Interviewer: The target is a LAGLIDADG domain-containing homing endonuclease from Bacillales: MKSLAECFKDLGFISDIPRYREGEKHYFYRVFVKDLSENTSLIVEGYRKMGYSTYRFSFYKATFVDKGRKINEKVYLENASPFQVLQRVRSFINYIERSS

The starting nanobody, numbered sequentially along its chain: QVQLQESGGGLVQAGGSLRLSCTVSGRTEGINIRGWFRQAAGKGREFVAAMSWNAGSTYHTDSVKGRFTISKDSAKNTMYLQMNSLKPEDTAVYYCAHRDSFGAFRGDHQYPNWGQGTQVTVSS

Predicted starting complex, target first:
Amino acid sequence: MKSLAECFKDLGFISDIPRYREGEKHYFYRVFVKDLSENTSLIVEGYRKMGYSTYRFSFYKATFVDKGRKINEKVYLENASPFQVLQRVRSFINYIERSS
Amino acid sequence: QVQLQESGGGLVQAGGSLRLSCTVSGRTEGINIRGWFRQAAGKGREFVAAMSWNAGSTYHTDSVKGRFTISKDSAKNTMYLQMNSLKPEDTAVYYCAHRDSFGAFRGDHQYPNWGQGTQVTVSS
């Protein structure tokens, strides 16, 4: 059975899990990124509050300017389960490939 | 402040192998993305490969996929680029880079921290 991370890797995403600092103790965070160009990416962000069993995800496209400063967002999904976000991202990638 | 030092460059014959190293010093908190870029004479700096340090996730540009492998040694805080089946077209200065943010990881202007570069020359 493929993990969520493996599924996103198959779709061309790189993932990261930041180290938490003191004061960020209420949740776990992870992110998946697929570059569309040198300055535009598909982003999947997930968080899980301590004591909860699952992550909740958002999926959006953003443009990044120098040194990773984010401008312009288009949000496609918010507060989604792992299954929901994976399905939406697969659908989105199929759509942009057919529309090109 | 984060400092990066590349090593392992040199002259090698076509078909040969070389391993580059990038040792990072200083604090790395939060998101920790490290990348390899290269710049051939008279050309722009191009993306080669990237790694998420904390998650171990990797990505290679198509032109090096299958020949180059990015890896790490966490104890030494060192990233490696194993380069096999080298071609004269791989001749370039190779740079390692680091960022503590995500998004657009293939764009060199997105990385605030860079090493000095190491020359790789592949002869016929």

Designer: All structures and outcomes here are computed, not measured.

Interviewer: The first candidate changes the binder's glycine 107 to glutamate, in CDR3. What happens?

Designer: Gly107 only grazes the target's Glu38. Predicted affinity falls against the starting design, our reference. The glutamate lies against Glu38, so the two negative charges probably repel, and the binder's nearby His109 loses a backbone hydrogen bond.

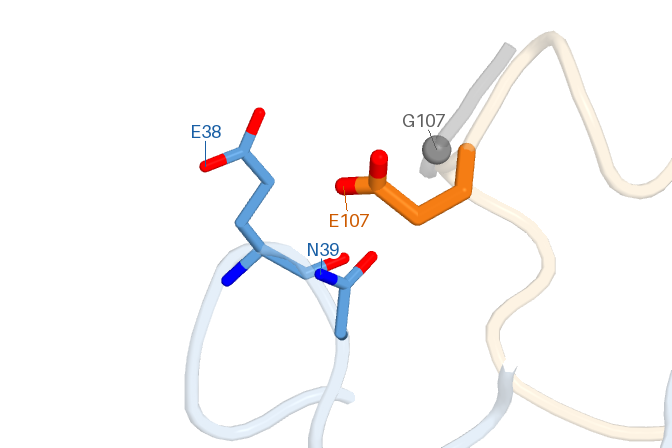
Glycine 107 to glutamate beside target Glu38 and Asn39, with the old side chain gray, the new one orange and target residues blue. These views use one predicted model apiece and draw its polar contacts as dashes; some don't hold up in repeat predictions, and the text doesn't count them.

Interviewer: What about serine 52 to aspartate, in CDR2?

Designer: Ser52 hydrogen-bonds to the target's Asp16 and the backbone of Ser15. Predicted affinity falls sharply, and no reliable binding arrangement emerges. Placing an acid beside Asp16 is a plausible cause.

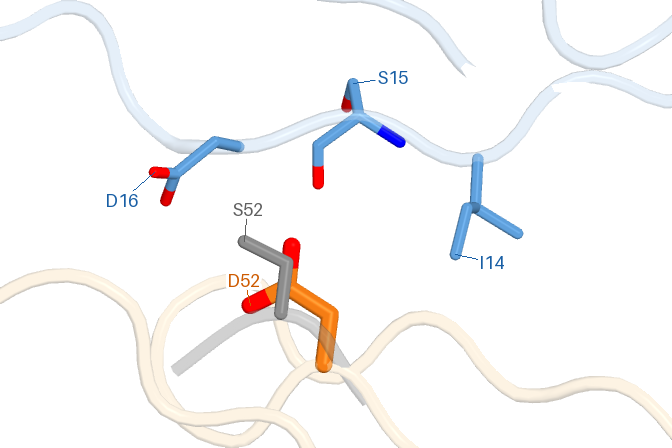
Serine 52 to aspartate, with target Ile14, Ser15 and Asp16.

Interviewer: And methionine 51 to tyrosine, next door?

Designer: Met51 just brushes the target's Ile14. Predicted affinity rises, making this the reference. Tyrosine hardly reaches Ile14 either. The binder's Gln110 gains a hydrogen bond to target Asn39 while some CDR1 and CDR2 contacts disappear, so the contacts offer no clear explanation.

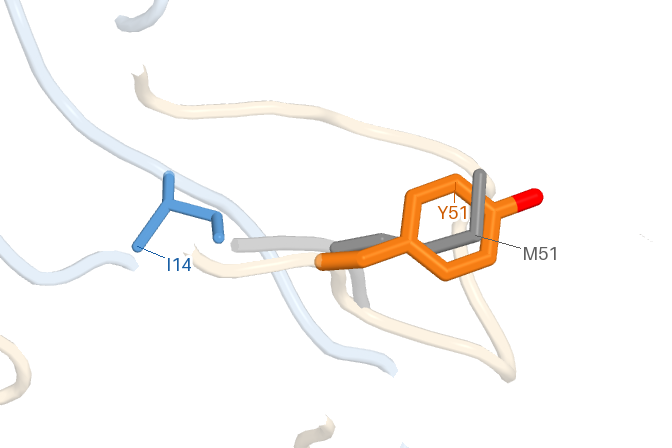
Methionine 51 to tyrosine, with target Ile14.

Interviewer: How do serine 57 to alanine and glycine 103 to glutamate fare together?

Designer: Ser57 hydrogen-bonds to the target's Ser15, while Gly103 lightly touches Val33, Asp35, Ser41, Ile43 and Phe64. There is a large fall in predicted affinity, and the binder's placement becomes uncertain. Losing the hydroxyl could matter, as could pushing a charge into a partly hydrophobic patch.

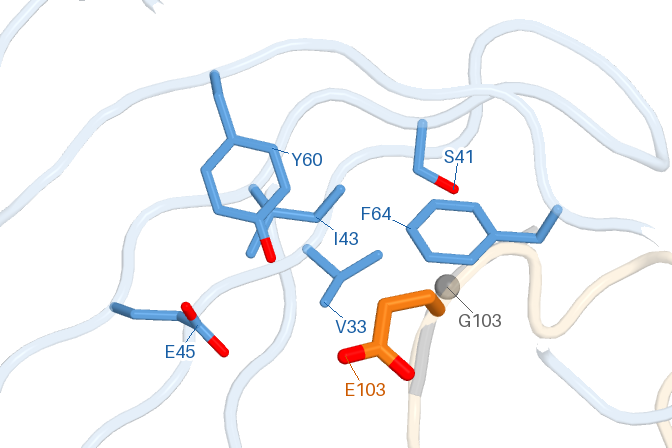
Glycine 103 to glutamate, with target residues including Val33, Ser41, Ile43 and Phe64.

Interviewer: What does arginine 27 to histidine do in CDR1?

Designer: Arg27 sits near the target's Arg21, another positive charge. Predicted affinity holds about level, so the reference stays. Histidine makes no lasting target contact, and the removed repulsion apparently matters little.

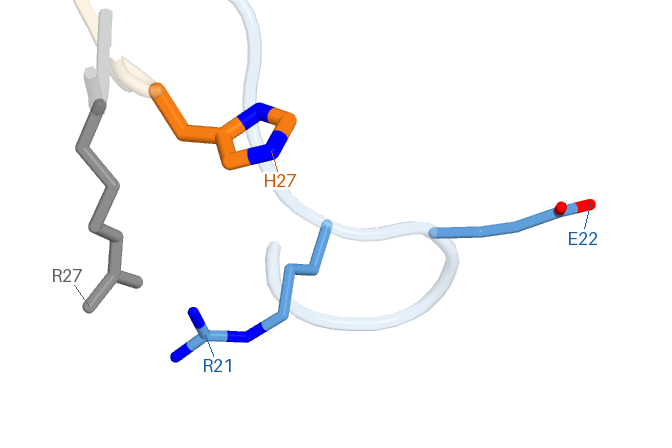
Arginine 27 to histidine, with target Arg21 and Glu22.

Interviewer: Suppose we change serine 52 to tyrosine?

Designer: In the reference, Ser52 rests against the target's Ile14 and Asp16, hydrogen-bonding to Asp16 and the Ser15 backbone. Predicted affinity falls. The ring lies against all three but makes neither bond, and its packing seems not to compensate.

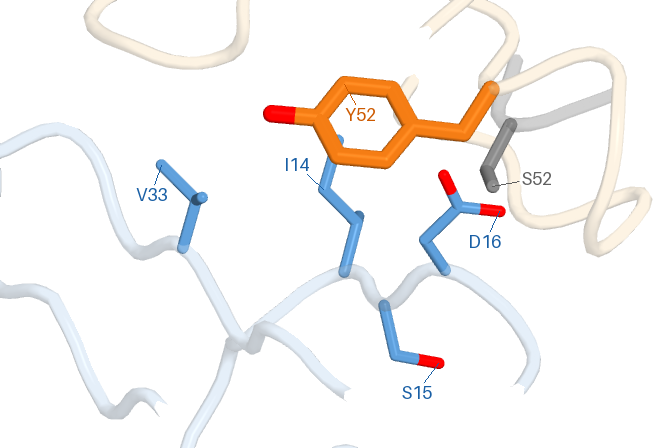
Serine 52 to tyrosine, with target Ile14, Ser15, Asp16 and Val33.

Interviewer: What about glutamine 110 to leucine, in CDR3?

Designer: Gln110 leans on the target's Phe64 and hydrogen-bonds to Asn39 and the backbones of Glu38, Phe64 and Gly68. This candidate's predicted affinity falls. Leucine keeps only the Phe64 packing, which suggests that the amide's hydrogen bonds are valuable.

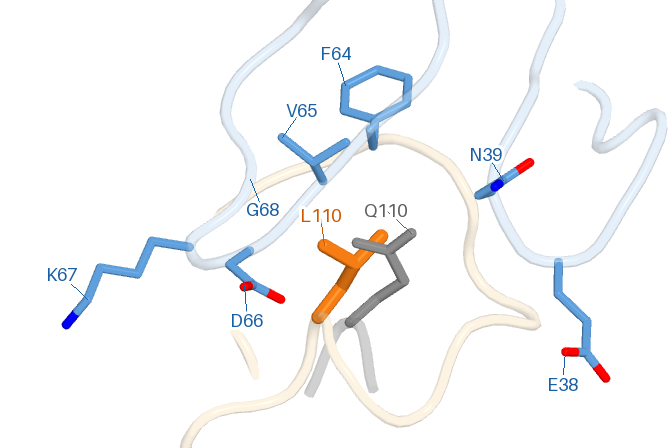
Glutamine 110 to leucine, with target residues including Glu38, Asn39, Phe64 and Gly68.

Interviewer: And arginine 27 to threonine?

Designer: This again replaces the positive charge near the target's Arg21. Predicted affinity is essentially unchanged, as is the reference. Threonine, like histidine, finds no steady partner, so the position appears peripheral.

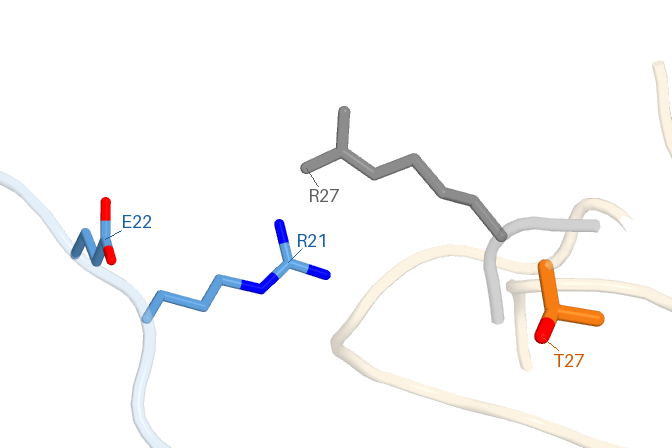
Arginine 27 to threonine, with target Arg21 and Glu22.

Interviewer: What comes of isoleucine 33 to glutamate with proline 112 to leucine?

Designer: Ile33, in CDR1, contacts the target's Asp16, and Pro112, in CDR3, contacts its Lys67. Predicted affinity falls steeply, with no dependable model of the complex. Glutamate may repel Asp16, or losing proline may loosen CDR3; the pair cannot tell us which.

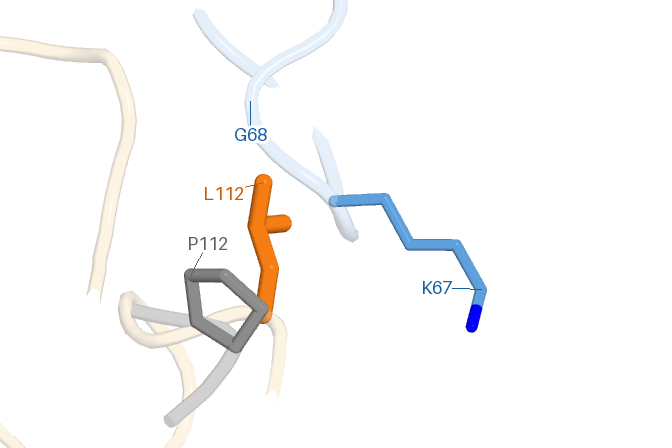
Proline 112 to leucine, with target Lys67 and Gly68.

Interviewer: How about alanine 104 to leucine?

Designer: Ala104 nestles against the target's Asn39 and Phe64, and its backbone hydrogen-bonds to Asp35 and Ser41. The fall in predicted affinity is large, and the binder has no well-defined position. Leucine is probably too bulky to let this part of CDR3 approach so closely.

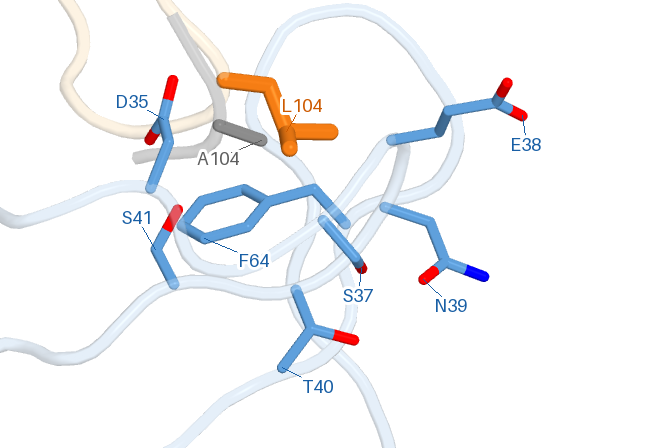
Alanine 104 to leucine, with target residues including Asp35, Asn39, Ser41 and Phe64.

Interviewer: What if we combine isoleucine 31 to asparagine and glutamine 110 to isoleucine?

Designer: Ile31 touches the target's Pro18, and Gln110 has its hydrogen bonds around Phe64. Predicted affinity falls a long way. Asparagine still meets Pro18 and isoleucine still meets Phe64, but the glutamine's bonds vanish. That echoes the leucine result, though the more polar residue at 31 may share the blame.

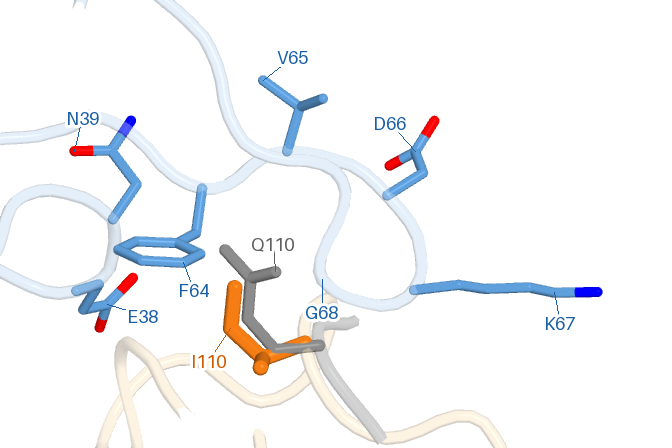
Glutamine 110 to isoleucine, with target residues including Glu38, Asn39, Phe64 and Gly68.

Interviewer: And serine 52 to tyrosine alongside serine 57 to leucine?

Designer: Both serines hydrogen-bond to the target's Ser15, and Ser52 also to Asp16. Predicted affinity falls heavily, leaving no trustworthy arrangement. Tyrosine alone costs less, so leucine appears to add harm, perhaps through bulk or the loss of another small hydrogen-bond donor.

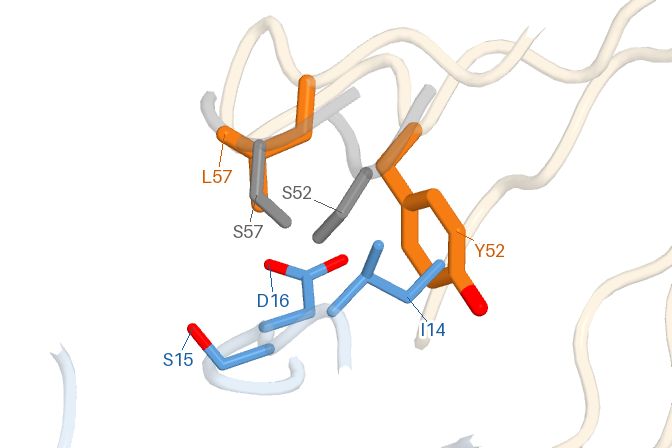
Serine 52 to tyrosine and serine 57 to leucine, with target Ile14, Ser15 and Asp16.

Interviewer: What happens with phenylalanine 102 to isoleucine?

Designer: Phe102, in CDR3, covers the target's strand residues Val31, Val33, Ile43 and Glu45. Predicted affinity rises, and this becomes the reference, with Tyr51 retained. Isoleucine trades Val33 for Phe64 and keeps the others. A compact, branched side chain may fit this largely hydrophobic surface better, although contacts also shift elsewhere.

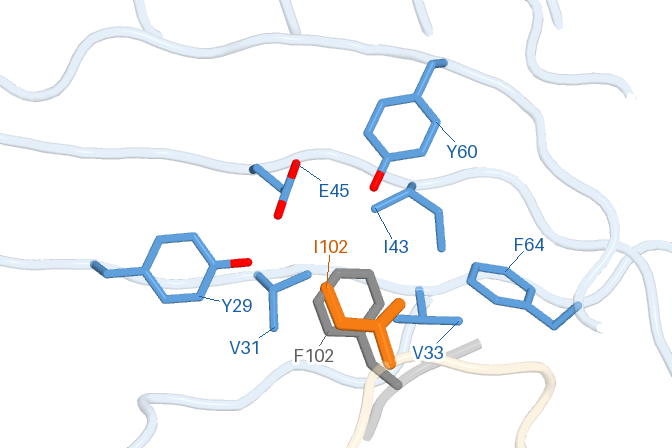
Phenylalanine 102 to isoleucine, with target residues including Val31, Val33, Ile43, Glu45 and Phe64.

Interviewer: How does serine 52 to asparagine compare?

Designer: Ser52 still bonds to the target's Asp16 and the Ser15 backbone. Predicted affinity falls markedly, and no convincing complex forms. Asparagine is neutral, so charge cannot be the whole story here. Side chains larger than serine seem to fit poorly, though size alone does not explain why tyrosine costs less.

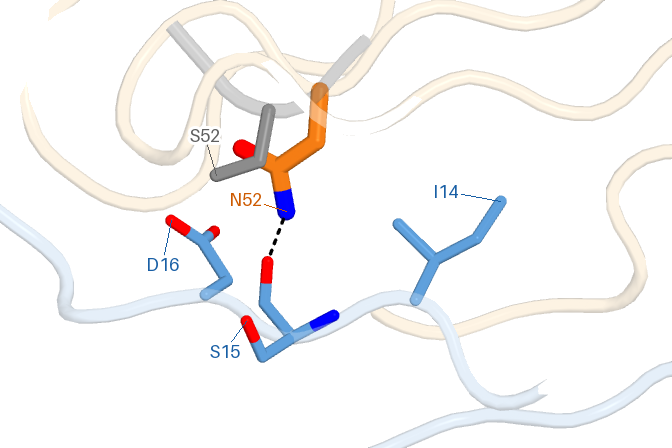
Serine 52 to asparagine, with target Ile14, Ser15 and Asp16.

Interviewer: And glycine 30 to leucine, in CDR1?

Designer: Gly30 forms a backbone-to-backbone hydrogen bond with the target's Arg19. The mutation brings a steep fall in predicted affinity. The bond disappears, and leucine only skims Pro18 and Arg19. Glycine may allow a loop shape that leucine disfavors.

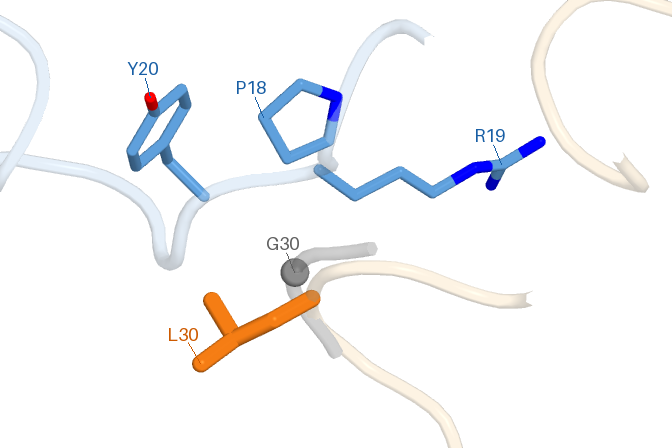
Glycine 30 to leucine, with target Pro18, Arg19 and Tyr20.

Interviewer: What about glutamate 29 to phenylalanine together with serine 52 to glycine?

Designer: Glu29 forms a salt bridge with the target's Arg21 but also lies near its Glu24. Ser52 has its bonds to Ser15 and Asp16. Predicted affinity rises, and both mutations enter the reference.

Phenylalanine spreads over the target's Arg19, Tyr20 and Arg21. Glycine makes little contact, but the binder's Asn54 gains a backbone hydrogen bond to Asp16 and packing against Ile17. Aromatic packing, relief of repulsion or a closer CDR2 fit could each help, and neither mutation can be credited alone. The serine's bonds are evidently dispensable in this combination.

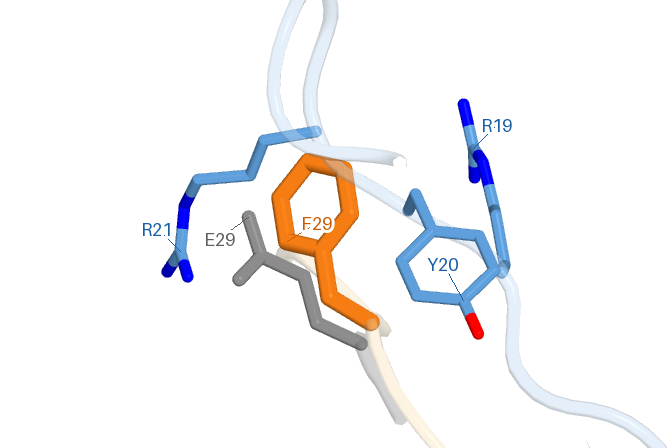
Glutamate 29 to phenylalanine, with target Arg19, Tyr20 and Arg21.

Interviewer: What does glycine 30 to tyrosine do?

Designer: Gly30 still pairs with the backbone of the target's Arg19. Predicted affinity falls. Tyrosine keeps that bond and adds one to Arg21, so the contacts do not account for the loss. As with leucine, the loop may prefer glycine's backbone freedom.

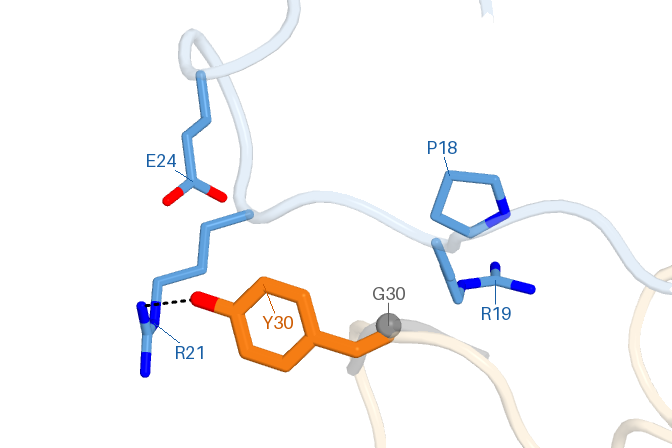
Glycine 30 to tyrosine, with target Pro18, Arg19, Arg21 and Glu24.

Interviewer: And phenylalanine 29 to threonine with arginine 106 to proline?

Designer: Phe29 lies along the target's Arg19 to Arg21. Arg106 grips its Asp35 through a salt bridge and hydrogen bonds involving the backbone. Predicted affinity falls substantially, and the binding arrangement is unresolved. Threonine offers less packing surface, while proline lacks both the charge and the backbone NH, so either could be responsible.

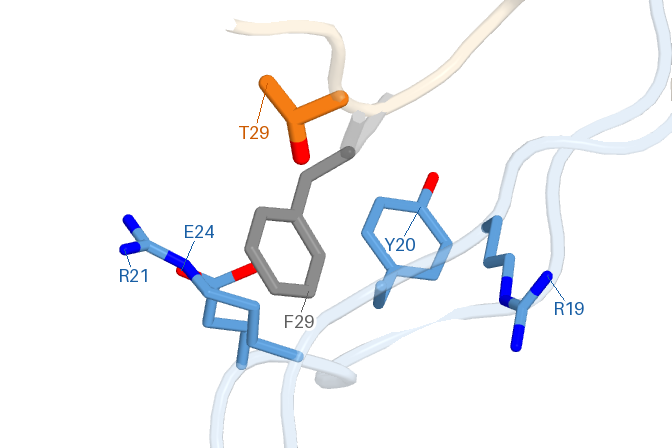
Phenylalanine 29 to threonine, with target Arg19, Tyr20, Arg21 and Glu24.

Interviewer: Which design comes out best overall?

Designer: The one carrying methionine 51 to tyrosine, phenylalanine 102 to isoleucine, glutamate 29 to phenylalanine and serine 52 to glycine. Its predicted affinity is far above the start's, and its interface is modelled with confidence.

Its sequence is: QVQLQESGGGLVQAGGSLRLSCTVSGRTFGINIRGWFRQAAGKGREFVAAYGWNAGSTYHTDSVKGRFTISKDSAKNTMYLQMNSLKPEDTAVYYCAHRDSIGAFRGDHQYPNWGQGTQVTVSS

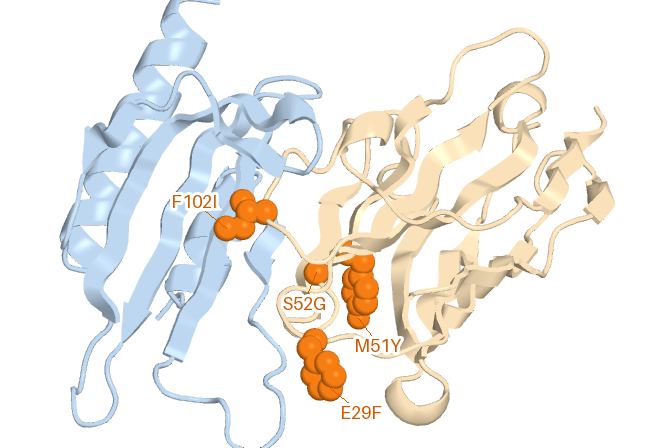
The whole final complex, with the target pale blue, the binder pale orange and side chains that differ from the start as orange spheres.

Interviewer: So what does this target want from a binder?

Designer: The predictions favor a close fit along the target's Ile14 to Arg21. The binder's Phe29 and Gly30 meet the Arg19 end, while Ile31, Asn32, Ile33, Asn54 and Ala55 gather around Asp16. Position 52 does best small, and Ser57 supplies a hydrogen bond to the Ser15 backbone. Tyrosine is favored at 51, for unclear reasons.

In CDR3, they favor a compact hydrophobic residue at 102 against the target's Val31, Ile43 and Phe64, a small one at 104, and a hydrogen-bonding glutamine at 110. Phe105 covers target Ile14 and Val33, and Arg106 pairs with Asp35, though neither is changed on its own.

They disfavor acids near the target's Asp16 or Glu38, bulk at binder positions 30, 52 and 104, and hydrophobic replacements for Gln110. Position 27 tolerates change, with no predicted gain.